Scientist: The target is a thioredoxin-like fold domain-containing protein from Sulfuriferula: MKLTALFLMGILAWTGLSPARAATPNVPYSTNLKADAELAKSRGVPIMIMFGAPHCPYCERLLNEFLLPMRRNPEYAKKVLMRRVEVGSTQSLIDFDGKRTTQGDFARLHRIGLSPTIVVFDYRGNTVADPLVGLGPVDYYGGYLDAAIDAGLSKVASSKLAQRLN

The starting binder is a nanobody: QVQLQESGGGLVQPGGSLRLSCAASGSIFIMIYSGWYRQDPGKGRELVALIYGRTYLFYAGSVKGRFTISRDNAKNTVYLEMSSLKPEDTAVYYCNALAGLSSNSYREFWGQGTQVTVSS

This is the structural model for those sequences.
Amino acid sequence: MKLTALFLMGILAWTGLSPARAATPNVPYSTNLKADAELAKSRGVPIMIMFGAPHCPYCERLLNEFLLPMRRNPEYAKKVLMRRVEVGSTQSLIDFDGKRTTQGDFARLHRIGLSPTIVVFDYRGNTVADPLVGLGPVDYYGGYLDAAIDAGLSKVASSKLAQRLN
Amino acid sequence: QVQLQESGGGLVQPGGSLRLSCAASGSIFIMIYSGWYRQDPGKGRELVALIYGRTYLFYAGSVKGRFTISRDNAKNTVYLEMSSLKPEDTAVYYCNALAGLSSNSYREFWGQGTQVTVSS
């Protein structure tokens, strides 16, 4: 289903649950990318990381208009693991290799220079598509997110097949 | 201050070709996306083609296969190659861009427009 149709279907599908759907949590900050990668591998999905900053109106738009609606749609739970990383933060993070770092240092390693930026990784920590730098054109941005997720799904499927054949 | 300057419009016969250019000048940290809208008098603007980042493209259904958007990062210029032009492509074409002015400051810019007329 398209994001627009899923929004309408999500609204129509609630049948006595909270109207606000406020129980749906926000996109979580990662604290351990190695654990996130193990979970993503077990689900056969890529990991999509939103790199953001505090006091970032375009980060808020990306979350509220795209990522949160996608999290409310169960079809995306089957397609992608979503996480946030805060640019410039000293908060602790275990990286894809199991090494201790910070969210800010991880963002710097990936040369994140503009918030928000979306990067999609496979469970090995490799990028699978060009980064989505800045909030793209809002009428088409959902399609670009889907393309990056689908590239990650394809890469993950190929990697798991190769492992089974070895 | 960022400014967008369109060029390359004009009068052309049906089946003809034109190349529109849009040069961005001024202080830009990063070009997030840029592209072309068109507008007939008294109507709203229609997105024609757009490039976001390096590889993410959009084309309106009515121009797909006939128009090609491209970008020259060294010149901060976006192009629209228009071929197999039809009378219904007649419009004012506007360059549009969203530019990052810093790591967390964005602004949308519009050109002044260039007329394209497809007429025998």

Where does it sit?

Colleague: Across the target's loop residues 113 to 115 and 130 to 137, and beside Tyr140, Tyr141 and Tyr144. Numbering runs sequentially along each chain, with no antibody scheme. The interfaces are generated by a model, and the binding effects are computed from them, so nothing is measured.

Scientist: Suppose Tyr56 to Asn and Ala99 to Ile were present. Would the nanobody become a poorer binder?

Colleague: Yes, a far poorer one, by prediction. In CDR2, Tyr56 lies against the target's Asp130, Leu132 and Tyr144 and hydrogen-bonds to the Asp130 backbone, while Ala99 in CDR3 has no lasting contact. The mutant has no reliable pose, so losing the ring is only a suspected cause.

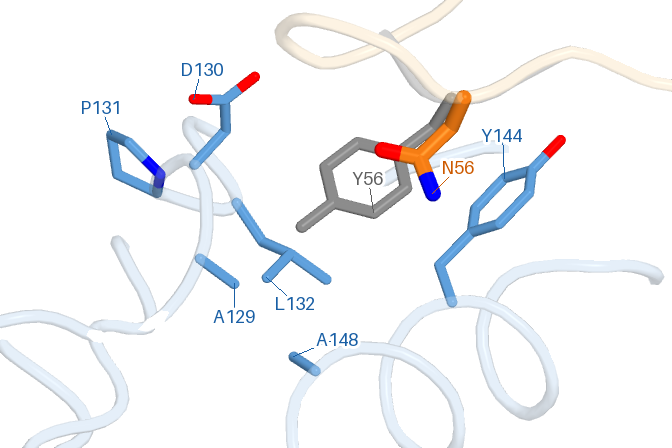
Tyr56 to Asn, laid onto the earlier pose, with the old side chain gray, the new one orange and target residues, including Asp130, Leu132 and Tyr144, blue. Throughout, dashed lines are the polar contacts of just the one model drawn; the discussion ignores those that don't recur across predictions.

Scientist: If you tried Tyr52 to Thr with Ser103 to Thr, what would you anticipate?

Colleague: A steep predicted decline. Tyr52 in CDR2 touches the target's Leu132, Gly136, Pro137, Tyr141 and Tyr144 and hydrogen-bonds to the Gly134 backbone. Ser103 in CDR3 pairs backbones with the target's Ser115. Threonine may be too small at 52, but again no dependable pose emerges.

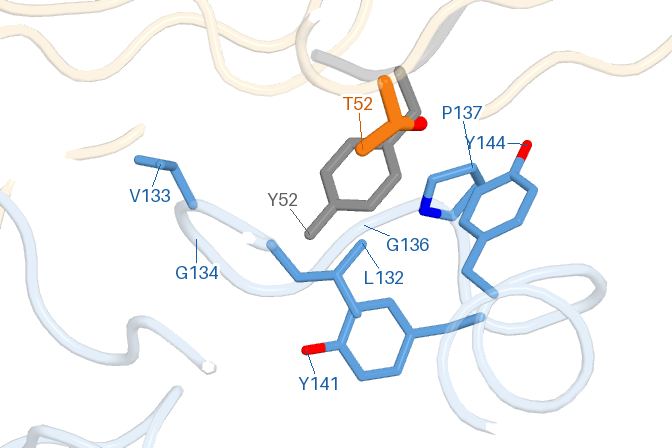
Tyr52 to Thr near the target's Leu132, Pro137, Tyr141 and Tyr144.

Scientist: Say we engineered in Tyr52 to Phe and Tyr106 to Gln. Gain, loss, or no real change?

Colleague: A predicted gain, and this becomes the working design. Phe52 gives up the Gly134 hydrogen bond but keeps the packing, suggesting that the ring matters more than the hydroxyl. In CDR3, Gln106 still meets the target's Tyr58 but loses Leu114, Gly134 and a bond to the Ser115 backbone. These losses don't explain the gain, and neither mutation can be credited alone.

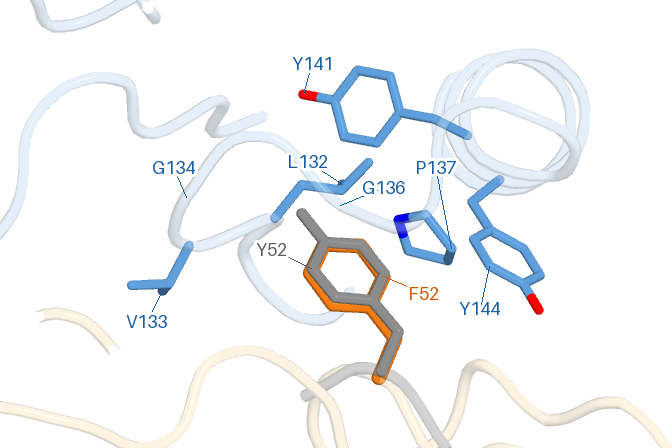
Tyr52 to Phe near the target's Leu132, Gly134, Pro137 and Tyr144.

Scientist: Tell me whether Tyr56 to Ile with Ser103 to Glu affects binding.

Colleague: It seems to: predicted binding weakens sharply. Glu103 keeps the backbone pairing with the target's Ser115, but Ile56 holds none of the tyrosine's contacts. Its neighbours Thr55 and Leu57 gain packing yet lose hydrogen bonds to the target's Asp130 and Tyr144. Hydrophobicity alone may not be enough at 56.

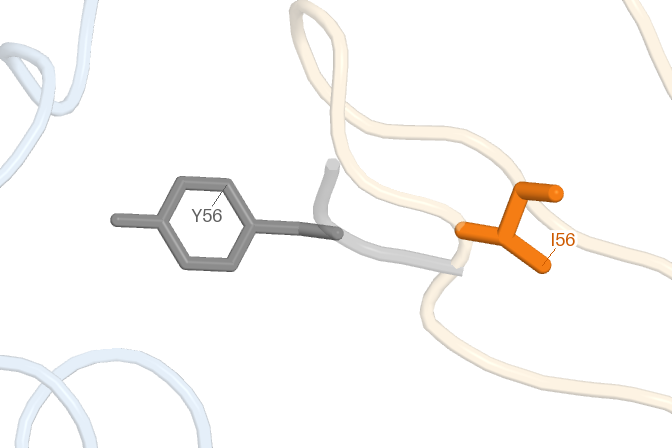
Tyr56 to Ile, with the old binder laid onto the new pose and no target residue close enough to draw.

Scientist: Suppose Gly53 to Asn were present. Would it be a poorer binder?

Colleague: No, it is predicted to be about as good, and the working design stands. Gly53 in CDR2 has no steady contact, whereas asparagine touches the target's Val133 and hydrogen-bonds to its backbone. Losses may offset that: Tyr56 stops packing against the target's Asp130, and Leu57 loses its bond to Tyr144.

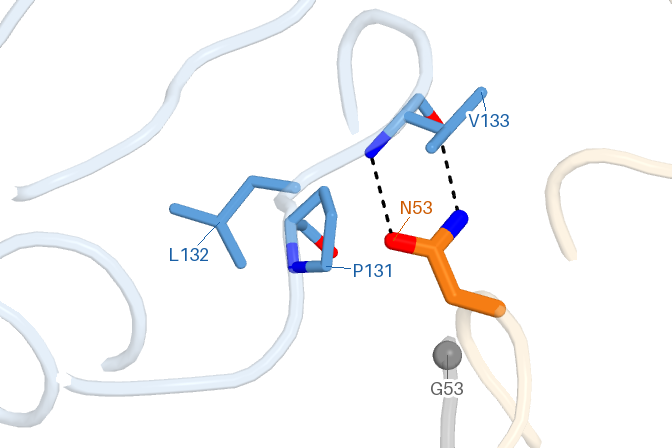
Gly53 to Asn beside the target's Pro131, Leu132 and Val133.

Scientist: What would you anticipate from Gln106 to Val?

Colleague: A large decline in predicted binding. Both side chains contact the target's Tyr58, though Ser103 loses its pairing with the target's Ser115. Short, branched valine may suit this loop poorly, but the contacts hardly account for so large a drop.

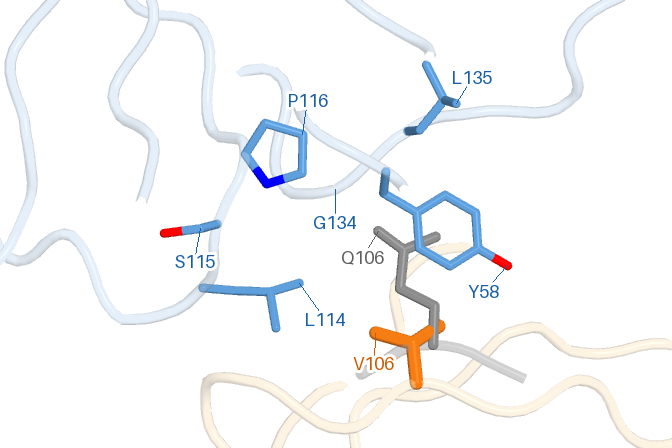
Gln106 to Val near the target's Tyr58, Ser115 and Leu135.

Scientist: Say we made Tyr56 to Phe and Gly100 to Arg. Gain, loss, or no real change?

Colleague: A predicted loss. Phe56 keeps the packing but has no hydroxyl for the target's Asp130 backbone. In CDR3, Gly100 only grazes the target's Leu114, while arginine rests on Leu114 and Tyr58 and bonds to the Ser115 backbone, which Ser103 releases. Either mutation could be responsible.

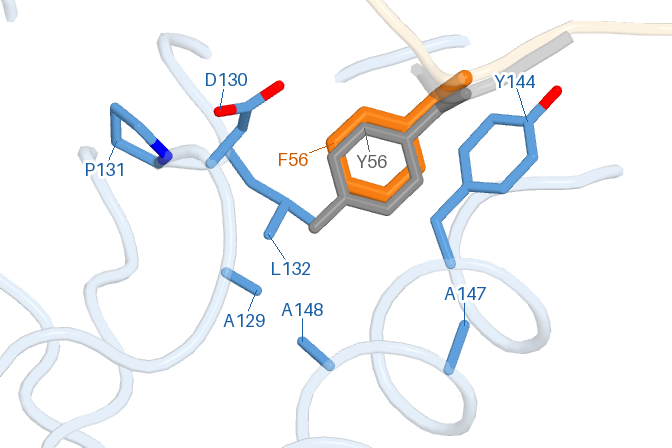
Tyr56 to Phe near the target's Asp130, Leu132 and Tyr144.

Scientist: Tell me whether Gly100 to Ala affects binding.

Colleague: It seems to: predicted binding improves, and the working design takes it on. The added methyl turns a glancing touch on the target's Leu114 into packing, and may also steady the loop. Ile30 in CDR1 picks up the target's Val133. Ser103 loses its bond to Ser115, so that bond appears dispensable here.

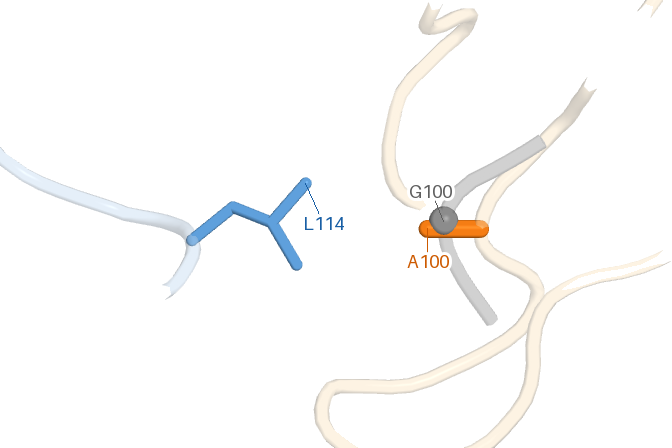
Gly100 to Ala beside the target's Leu114.

Scientist: Suppose Gly53 to Asn were present now, alongside Ala100. A poorer binder?

Colleague: Yes, poorer in the prediction. Glycine just brushes the target's Asp130, and asparagine again packs and bonds at Val133. But Phe52 loses its own Val133 contact in this background, and Arg54 lets go of Asp130. The new side chain seems to gain at its neighbours' expense.

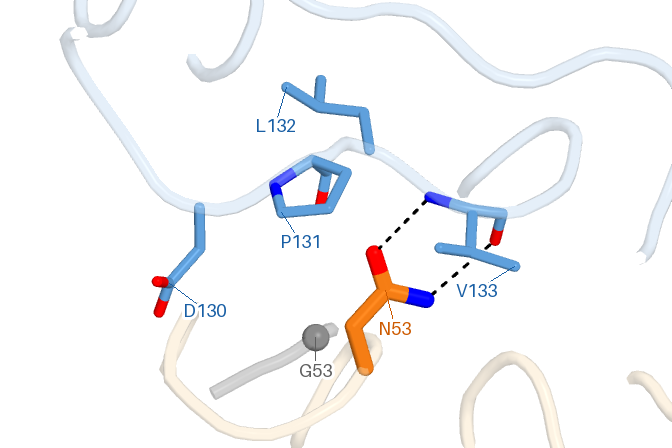
Gly53 to Asn beside the target's Asp130 and Val133.

Scientist: If you tried Gly53 to Lys with Arg54 to Tyr, what would you expect?

Colleague: A severe predicted decline. Lys53 reaches the target's Val133, and Tyr54 spreads over Asp130, Pro131 and Val133, but arginine's backbone bond to Asp130 is gone, as is its positive charge. Phe29 and Ile30 lose their contacts with the target's Gly113, Leu114 and Val133, so the added bulk may displace CDR1.

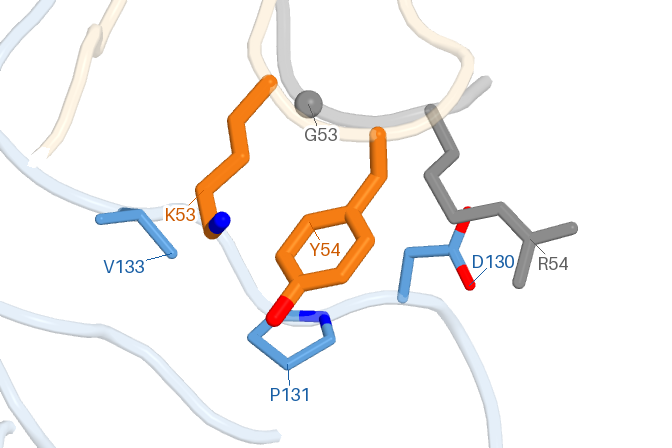
Gly53 to Lys and Arg54 to Tyr near the target's Asp130, Pro131 and Val133.

Scientist: Say we engineered in Tyr56 to Lys. Gain, loss, or no real change?

Colleague: A heavy predicted loss. Lysine still lies along the target's Leu132 and Tyr144, but neither packs nor bonds with Asp130, despite the opposite charge. Ile30 and Phe52 also lose the target's Val133. This mutation comes alone, so it is the clearest sign that tyrosine's ring and hydroxyl suit the spot.

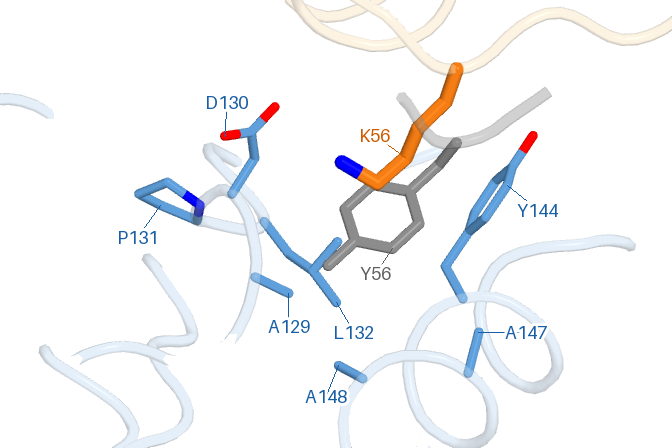
Tyr56 to Lys near the target's Asp130, Leu132 and Tyr144.

Scientist: Tell me whether Leu98 to Asn with Ser103 to Asn affects binding.

Colleague: It seems to: modelled binding improves, and both enter the working design. In CDR3, Leu98 only skims the target's Leu135, and Asn98 makes no steady contact. Ser103 brushes the target's Leu114, whereas Asn103 restores the backbone pairing with Ser115. Gln106 gains hydrogen bonds to the target's Tyr58 and Leu135, and Leu50 reaches Tyr140. The loop may be better seated, though I can't say which mutation does it.

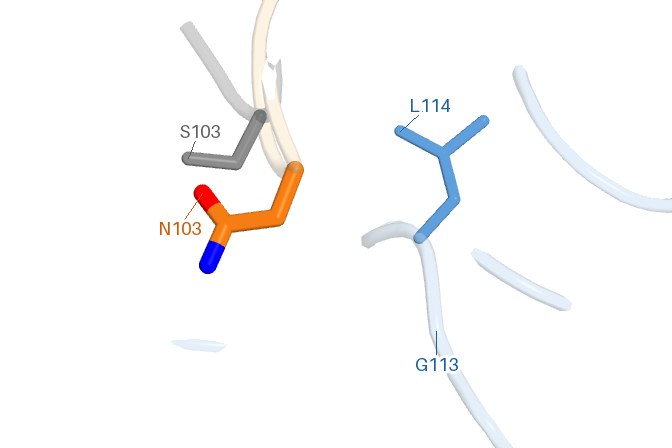
Ser103 to Asn near the target's Gly113 and Leu114.

Scientist: Suppose Phe52 to Asn and Tyr56 to Phe were present. Would it be a poorer binder?

Colleague: Yes, much poorer, as modelled. Asn52 trades the ring's broad packing for a faint touch on the target's Tyr144, and Phe56 retains only Tyr144. Thr55 and Leu57 lose their backbone bonds too. A small polar residue probably cannot cover this largely nonpolar patch, though the missing hydroxyl at 56 may contribute.

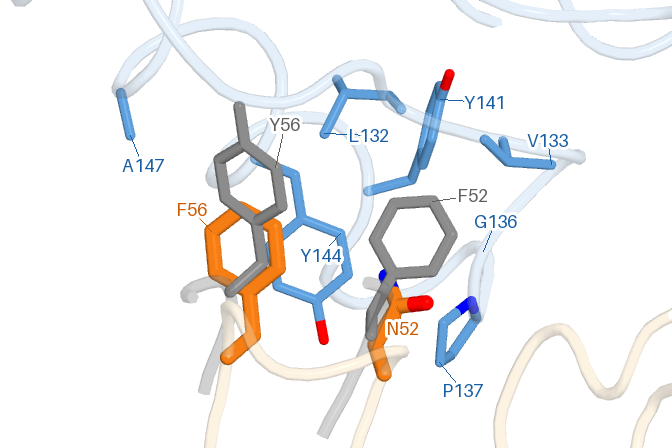
Phe52 to Asn and Tyr56 to Phe near the target's Leu132, Pro137 and Tyr144.

Scientist: What would you anticipate from Thr55 to Asn with Asn104 to Val?

Colleague: A large predicted decline. Thr55 packs against the target's Asp130 and bonds to it through its own backbone; Asn55 has a hydrogen bond there but no packing. Position 104 in CDR3 only skirts the target around Tyr58, Leu114 and Ser115 either way. Leu50 loses the target's Tyr140, but these modest changes leave the size of the drop unexplained.

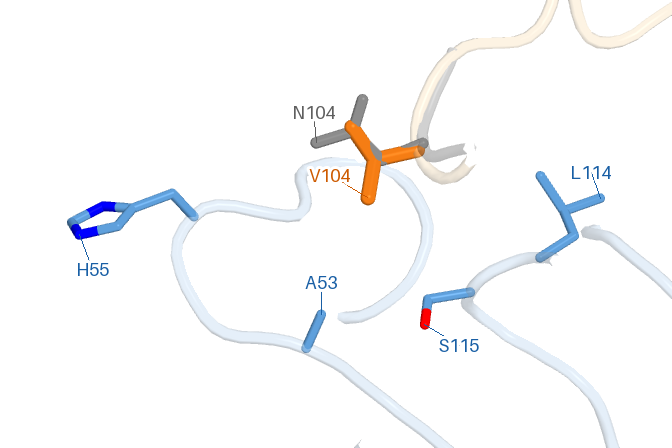
Asn104 to Val near the target's Ala53, His55, Leu114 and Ser115.

Scientist: Say we made Ile30 to Met and Tyr33 to Met. Gain, loss, or no real change?

Colleague: A major predicted loss. Both CDR1 positions keep their target partners, Leu114 and Val133 for 30, and Gly136 and Pro137 for 33. Yet Thr55 and Leu57 lose their backbone bonds, and Leu50 leaves the target's Tyr140. Flexible methionines may brace the interface less well than a branched chain and a ring.

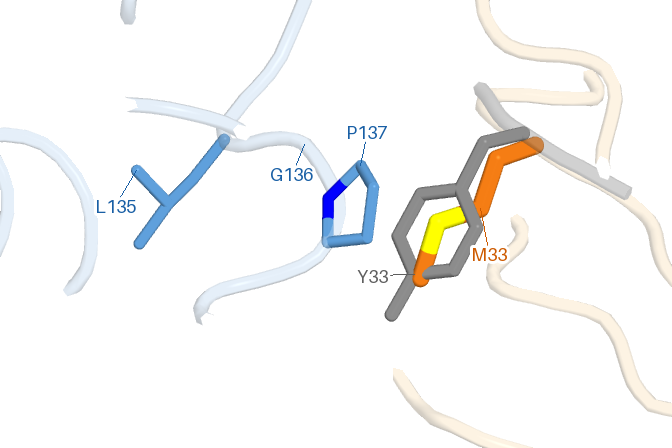
Tyr33 to Met beside the target's Leu135, Gly136 and Pro137.

Scientist: Tell me whether Phe52 to Thr with Asn104 to Tyr affects binding.

Colleague: It seems to: computed binding weakens greatly. Of phenylalanine's target partners, Thr52 keeps only Pro137 and Tyr144, while Tyr104 merely grazes Leu114. Leu57 and Asn103 lose their backbone bonds. Every mutant with a small residue at 52 fares badly, although each carries a second mutation.

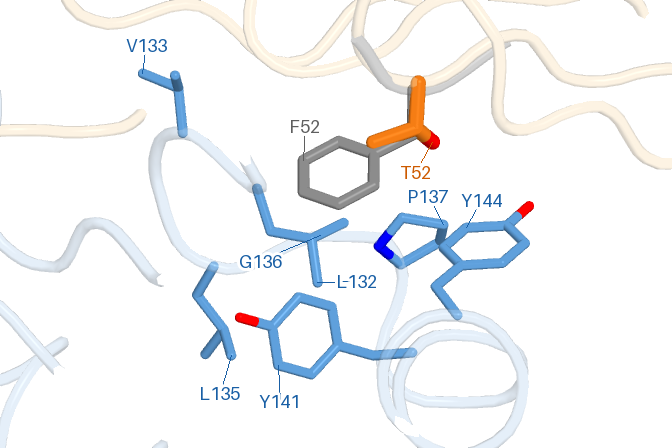
Phe52 to Thr near the target's Leu132, Pro137, Tyr141 and Tyr144.

Scientist: Which design comes out best overall?

Colleague: The one carrying Tyr52 to Phe, Leu98 to Asn, Gly100 to Ala, Ser103 to Asn and Tyr106 to Gln. It is predicted to bind far better than the start, with a confidently modelled interface: QVQLQESGGGLVQPGGSLRLSCAASGSIFIMIYSGWYRQDPGKGRELVALIFGRTYLFYAGSVKGRFTISRDNAKNTVYLEMSSLKPEDTAVYYCNANAALSNNSQREFWGQGTQVTVSS

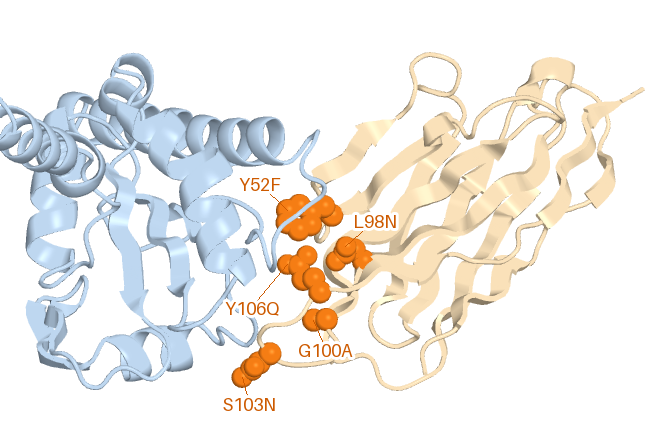
The final complex, with the target pale blue, the binder pale orange and the changed side chains as orange spheres.

Scientist: So what does this target want from a binder?

Colleague: The predictions favor two aromatic anchors in CDR2: phenylalanine at 52 on the target's Leu132, Pro137, Tyr141 and Tyr144 patch, and tyrosine at 56, packing while bonding to the Asp130 backbone. Around them, they favor keeping Gly53, Arg54 and Thr55, along with Ile30 and Tyr33 in CDR1. In CDR3 they favor a small alanine at 100 against the target's Leu114, glutamine at 106 by Tyr58 and Leu135, and the asparagine pair at 98 and 103. They argue against shrinking 52, replacing Tyr56, putting valine at 106, or enlarging 53 for a new contact that costs its neighbours theirs.